We started from an 80-residue minibinder of two helices, which had no reliably predicted way of sitting on its target, a DUF218 domain-containing protein from Aliiroseovarius.

The target sequence: MTRVAIVLGAAVRPDGSPSPALLRRARAAAGLYGDGKVSKIIASGGVPRAGRSEASVIGEVCKQAGVPTSAIMIEEASSNTLENIKYSKALLPPDAQVVLVTDRYHAFRARLTAREFGLTPECFSPALRPNRIDRIIRGYLREAAAVLLYAMRRAQRFISRQSL

The starting binder: SKRERREAHLRTLRTFVGIAEFFIDAFERHLKEVRALIAADGGKDEDDLEERDQLEADIAELKEGKAQQEDYIARIEALL

Predicted structure:
């Protein structure tokens, strides 16, 4: 059974270097490969800076960490998380198990998006900075707020049908 | 009765508005903290910039959703 990491893009700096978030995600994916937990990496993200896509920078970081080029696939047409997942799905081998690599506080929303495309991925998140536990809590509150907004829209539609 | 059903709907919608107000208030406090961090280091921590942008978008979406619910509440109240 083939296990494939899909690395969701993050910012590339104006000089073409990876942002801290991008670097953490790419290194986490390389670690999964090095541990034998995935056999392929899809680097996903197309927003360019200094002529470099998010995906190309992820791929370079993975290569520098020892991942062979033959194990890295580049998806650089996407411009958001939905497209990251949609376009990366097209690159998956048949019956691949997917590991989404993104920050912990985005993992829930990314998993929900993946389910819309028929994927049931597990998520793997890079280690957080030691002094940023409050960011972890804020991330979970942000996801809870997204669920609230969804519930509000569902309730309004339900009530509108009864009122009509 | 229609009145009883409408009053039950109002309780549900008002509860959602209250929860949205809680999240807006919490996220605005977080945003104030993140903006202070950005000012203190001249915007060098790109994680703080990303957090600011995400909080601003989340607050705007919550305020829009709350406003839509308040408009809907007002329309139901007019039917009582």
């Amino acid at each position: 059974m083939t296990r494939v990491a899909i690395v969701l893009g993050a910012a590339v700096r104006p000089d073409g270097s990876p942002s801290p978030a991008l670097l953490r995600r790419a290194r986490a994916a390389a670690g999964l490969y090095g541990d034998g937990k995935v056999s392929k990496i899809i680097a996903s993200g197309g927003v360019p800076r200094a002529g470099r896509s998010e995906a190309s920078v992820i791929g370079e970081v993975c290569k520098q960490a020892g991942v062979p080029t033959s194990a890295i696939m580049i998806e650089e047409a996407s411009s958001n998380t939905l497209e990251n997942i949609k376009y990366s799905k097209a690159l998956l081998p048949p019956d691949a198990q997917v590991v989404l690599v993104t920050d912990r506080y985005h993992a829930f929303r990314a998993r929900l998006t993946a389910r819309e495309f028929g994927l049931t991925p597990e998520c793997f998140s890079p280690a957080l900075r030691p002094n940023r536990i409050d960011r972890i809590i804020r991330g979970y509150l942000r996801e809870a707020a997204a669920v609230l907004l969804y519930a509000m829209r569902r309730a309004q539609r339900f009530i509108s049908r009864q009122s009509l | 009765s229609k009145r009883e059903r409408r009053e039950a709907h109002l309780r549900t919608l008002r509860t959602f508005v209250g929860i949205a107000e809680f999240f807006i208030d919490a996220f605005e406090r977080h945003l104030k903290e993140v903006r202070a961090l950005i000012a203190a280091d001249g915007g060098k921590d790109e994680d703080d910039l990303e957090e600011r942008d995400q909080l601003e978008a989340d607050i705007a979406e919550l305020k829009e959703g709350k406003a839509q619910q308040e408009d809907y509440i007002a329309r139901i109240e007019a039917l009582l």

Every structure and binding outcome here was computed, and none was measured. All mutations were in the binder, and each mutant was compared with the parent sequence, the best design up to that point.

The first mutant, E to P at position 46 with Q to D at position 54, left predicted binding unchanged. The binder still had no settled placement, so there were no contacts to interpret.

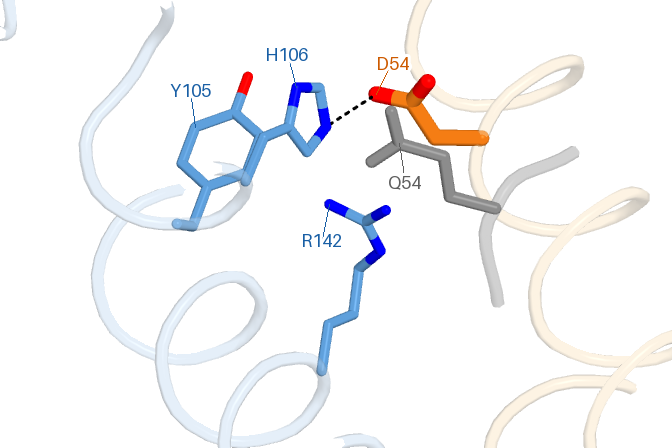
Q to D at position 54 near target Y105, H106 and R142, with the old side chain gray, the new one orange and target residues blue. Throughout, dashed lines are the polar contacts of just the one model drawn; the text follows the consensus of the predictions, so the two can differ.

With R to M at position 5 and D to I at position 58, the modelled interface improved. The binder now had a defined position, with M5 against target Q162 and I58, on the second helix, against target R142, A145 and A146. Small alanines plausibly suited a hydrophobic neighbour better than a carboxylate, though either mutation could have been responsible. Both were kept.

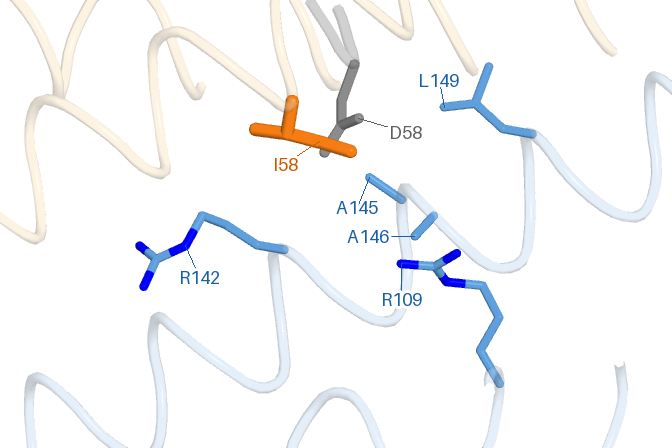
D to I at position 58, beside target R142, A145 and A146.

A to L at position 26 was predicted to boost binding greatly, and entered the parent sequence. Alanine at this first-helix site had made no consistent contact, and leucine only grazed target L141, while binder E33 gained a salt bridge to target R138. Those contacts hardly explained so large a gain; perhaps leucine steadied the binder's own helices.

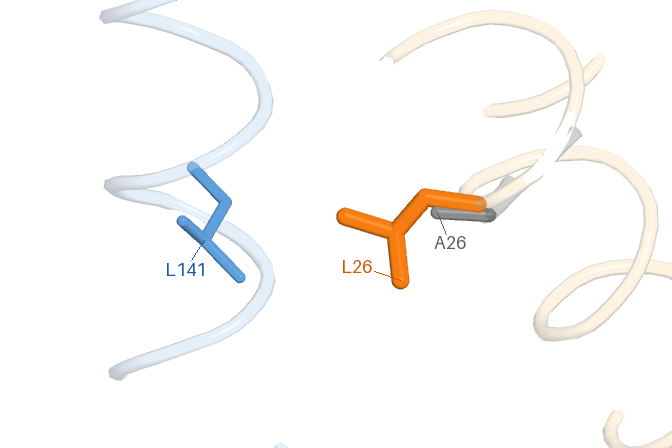
A to L at position 26, beside target L141.

Next came H to A at position 30 and I to M at position 76, and the modelled interface deteriorated. A30 kept little of histidine's packing against target R138, and M76 gave up isoleucine's hold on target S163 and L164. Binder M5 and R6 also lost their contacts at that end of the target. Neither mutation was kept.

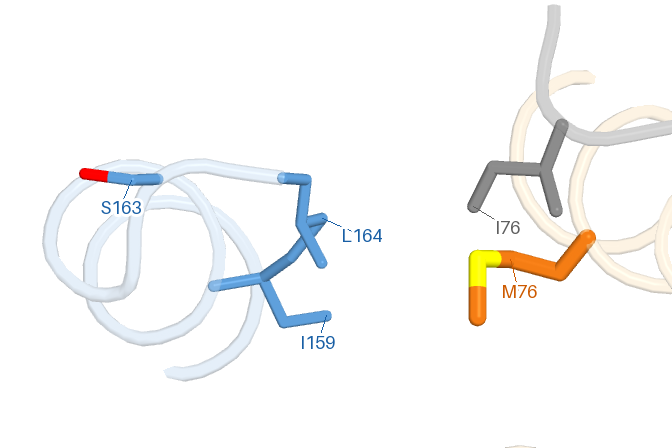
I to M at position 76, with target I159, S163 and L164.

D to Y at position 47 was predicted to be harmless. Salt bridges to target R129 and R135 gave way to ring packing against target L128, P130 and R135, while binder E61 reached target L149 and R153. The exchange apparently balanced out, and the parent sequence stayed.

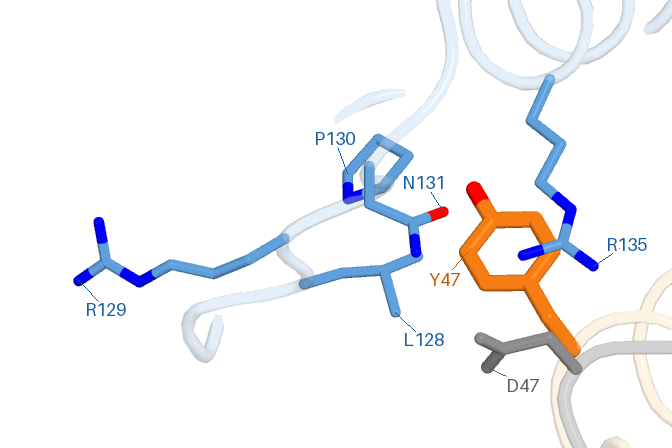
D to Y at position 47, among target L128, R129, P130 and R135.

E to Y at position 46, together with Y to L at position 72, was predicted to be helpful. Glutamate had paired with target R13 and R129 and touched target P20; tyrosine simply lay against that R13. L72 kept the old contacts with target Q156, S160 and L164 and added I159, a natural partner for an aliphatic side chain. The credit could not be divided, and both were carried forward.

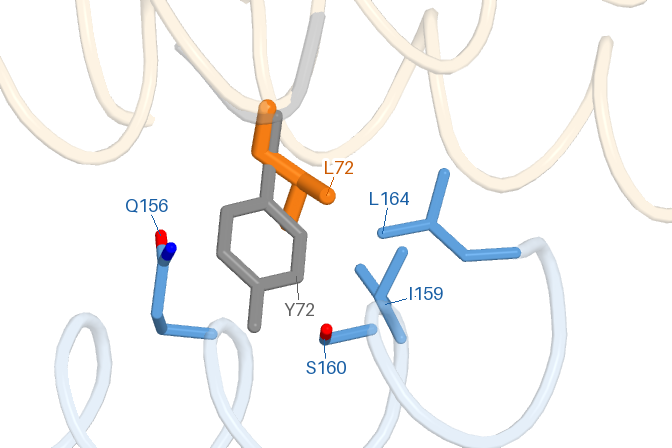
Y to L at position 72 near target Q156, I159, S160 and L164, with the old binder laid onto the new pose.

Changing E to Q at position 33 made no appreciable difference to predicted binding and was not kept. The neutral amide lost the salt bridge to target R138 and only brushed it, suggesting that this charge pair was dispensable.

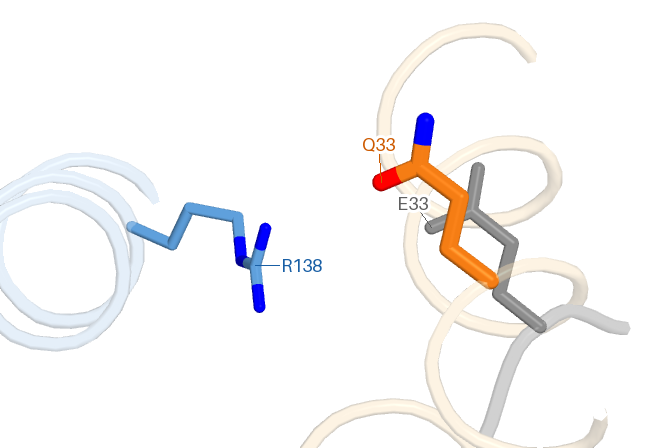
E to Q at position 33, beside target R138.

Combining E to Q at position 33 with I to A at position 76 was predicted to diminish binding. Since the first had been harmless alone, suspicion fell on the second. Alanine seemed too short to replace isoleucine against target S163, and binder M5 and R6 again let go of target Q162 and S163. The pair was dropped.

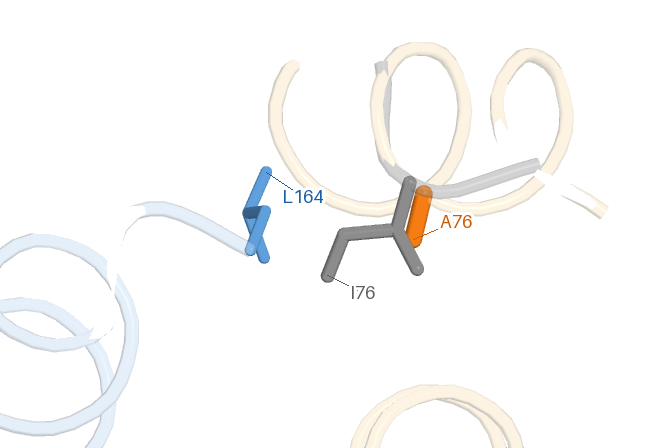
I to A at position 76, overlaid near target L164.

The modelled interface deteriorated with L to G at position 26 and E to A at position 61, so the parent sequence stood. G26 lost the light touch on target L141, A61 scarcely reached target L149 where glutamate had packed, and binder E33 lost its salt bridge. Glycine may have loosened the helix, although its effect was not isolated.

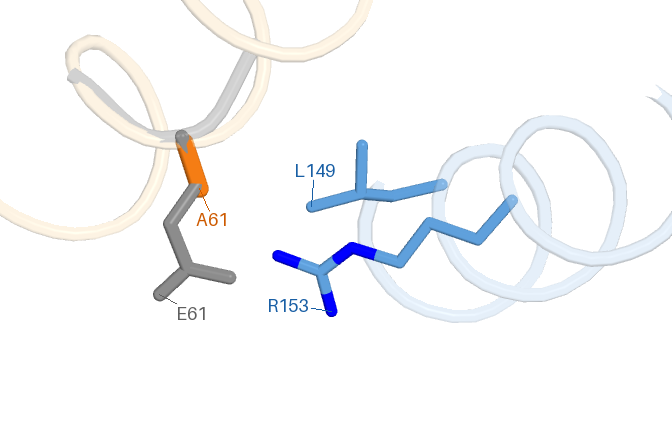
E to A at position 61, overlaid near target L149 and R153.

A to L at position 20 with D to S at position 48 was predicted to be neutral and was not adopted. Leucine met target M152 as alanine had, and serine replaced salt bridges to target R132 and R135 with a hydrogen bond to R135. New polar contacts from binder E50 and Q54 may have offset that and some lost packing by binder F16.

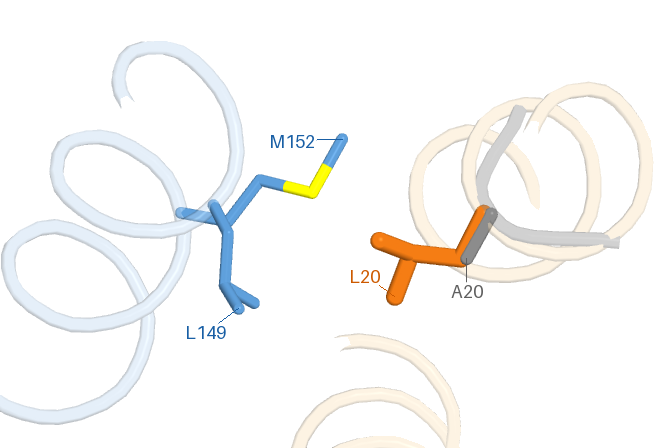
A to L at position 20, overlaid near target L149 and M152.

F to P at position 23 was predicted to be harmless, leaving the parent sequence in place. Phenylalanine had covered target A144, A145 and L148, whereas proline only skimmed the last two. Proline also tends to disrupt helices, so neither contacts nor chemistry explained this tolerance.

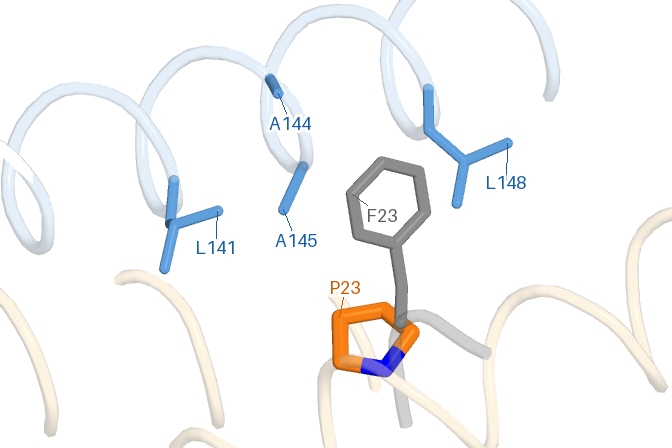
F to P at position 23, facing target L141, A144, A145 and L148.

With F to L at position 23 and Y to W at position 46, the modelled interface deteriorated sharply, and both were discarded. L23 retained only target A145, W46 lost target R13, and binder A20 left target M152. The tolerance of proline at 23 hinted at tryptophan or the combination as the cause, without settling it.

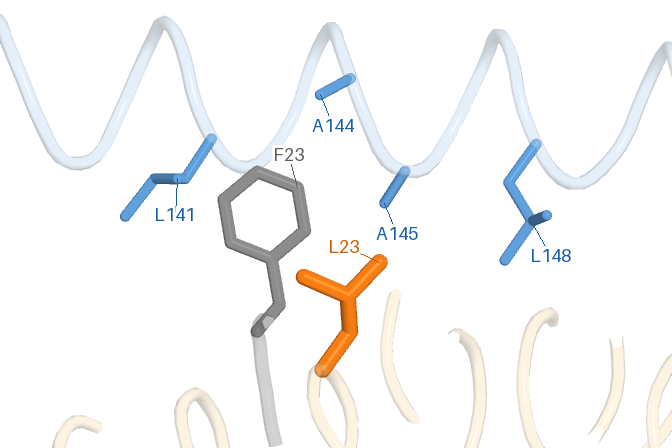
F to L at position 23, facing target L141, A144, A145 and L148.

D to E at position 47 and Q to E at position 68 left the modelled interface about as good as before, and neither was retained. E47 traded a backbone hydrogen bond to target R135 for a salt bridge, and E68 traded one to target Q156 for a salt bridge with target R153. Extra charge pairs brought no evident benefit.

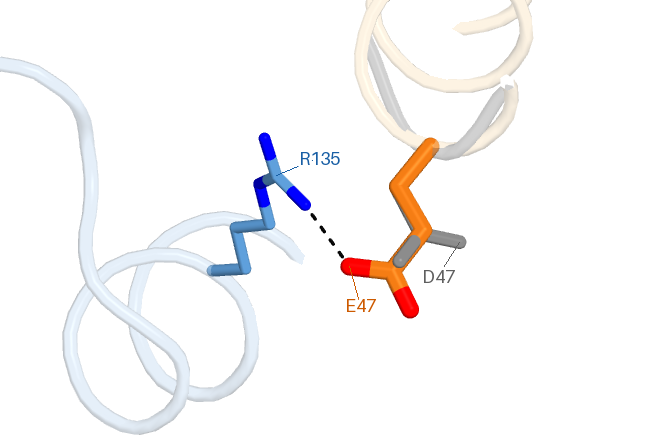
D to E at position 47, overlaid near target R135.

The mutant with I to Q at position 19 and L to Y at position 55 was predicted to bind much like the parent sequence, which stayed. Q19 still rested on target L148. Y55 kept leucine's packing against target R142 and added a hydrogen bond, perhaps compensating as binder E51 lost its salt bridges to target R138 and R142.

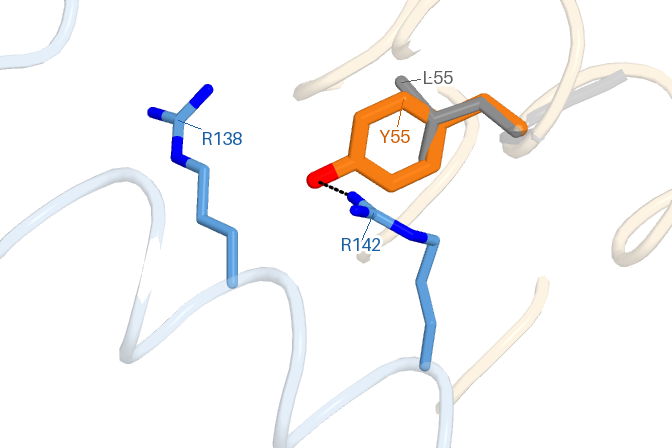
L to Y at position 55, overlaid near target R138 and R142.

R to K at position 6 plus Q to M at position 69 was predicted to be harmless, but was not carried forward. The new side chains lost hydrogen bonds to the backbone of target S163 and M152, respectively, while still lying against them. Packing apparently sufficed.

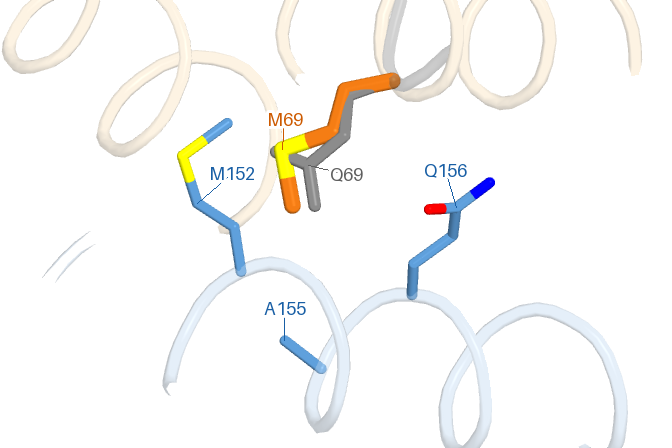
Q to M at position 69, overlaid near target M152, A155 and Q156.

E to F at position 51 with I to V at position 76 was predicted to diminish binding greatly and was rejected. Glutamate had bridged target R135, R138 and R142; phenylalanine merely leaned on R138, and binder L55 lost its contact with R142. V76 still reached target S163. Removing an acid from the arginine cluster was a plausible cause, though valine may have contributed.

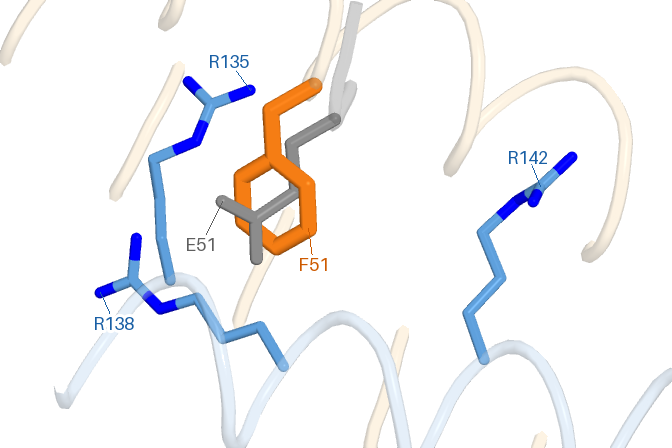
E to F at position 51, among target R135, R138 and R142.

After L to Q at position 55 and Q to S at position 68, predicted binding held steady, as did the parent sequence. Q55 still lay against target R142, and S68 preserved the hydrogen bond to target Q156, presumably because it came from the binder's backbone.

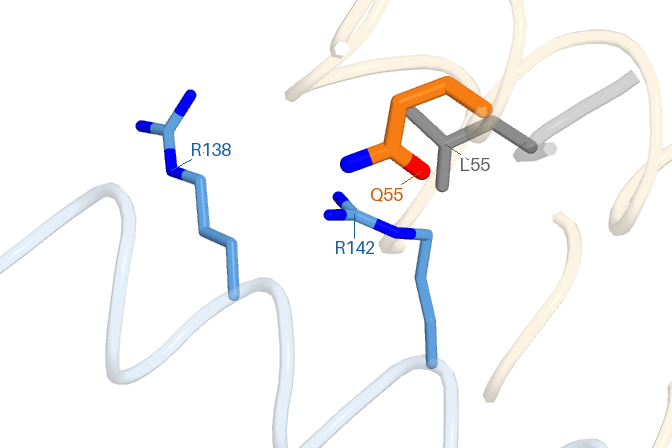
L to Q at position 55, beside target R138 and R142.

E to D at position 51 with I to S at position 58 was predicted to be harmful. The shorter acid held target R135 and R138 but missed R142. Serine lost isoleucine's packing against target A145 and A146 and hardly met R142. Because position 51 had lost its R142 bridge harmlessly before, the missing hydrophobic packing seemed the likelier cause.

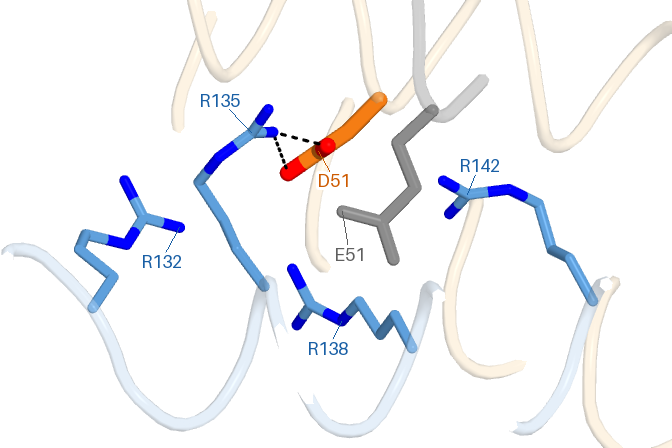
E to D at position 51, among target R132, R135, R138 and R142.

The best design therefore carried M5, L26, Y46, I58 and L72, and was predicted to bind far better than the start, in a well-defined pose.

Its sequence: SKREMREAHLRTLRTFVGIAEFFIDLFERHLKEVRALIAADGGKDYDDLEERDQLEAIIAELKEGKAQQEDLIARIEALL

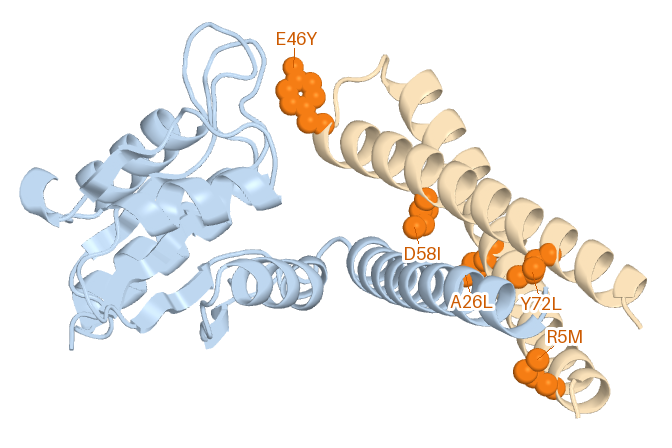
The final complex, with the target pale blue, the binder pale orange and side chains that differ from the start as orange spheres.

So what did this target want? The predictions favored a hydrophobic face along the target helix from L141 to I159, supplied by binder L13, F16, F27, I58 and L72, with M5 and I76 holding the target's C-terminal end. They also favored leucine at position 26, despite its scant contact. Toward the target's arginines, the preferred design offered E51 to R135, R138 and R142, and Y46 to R13, while individual polar contacts from binder positions 6, 33, 47, 48 and 69 appeared replaceable.

The predictions argued most directly against shrinking binder I76 to alanine, and every mutant that replaced it fared worse. With less certainty, because the mutations came in pairs, they disfavored glycine at 26, tryptophan at 46, an aromatic ring at 51 and a small polar side chain at 58.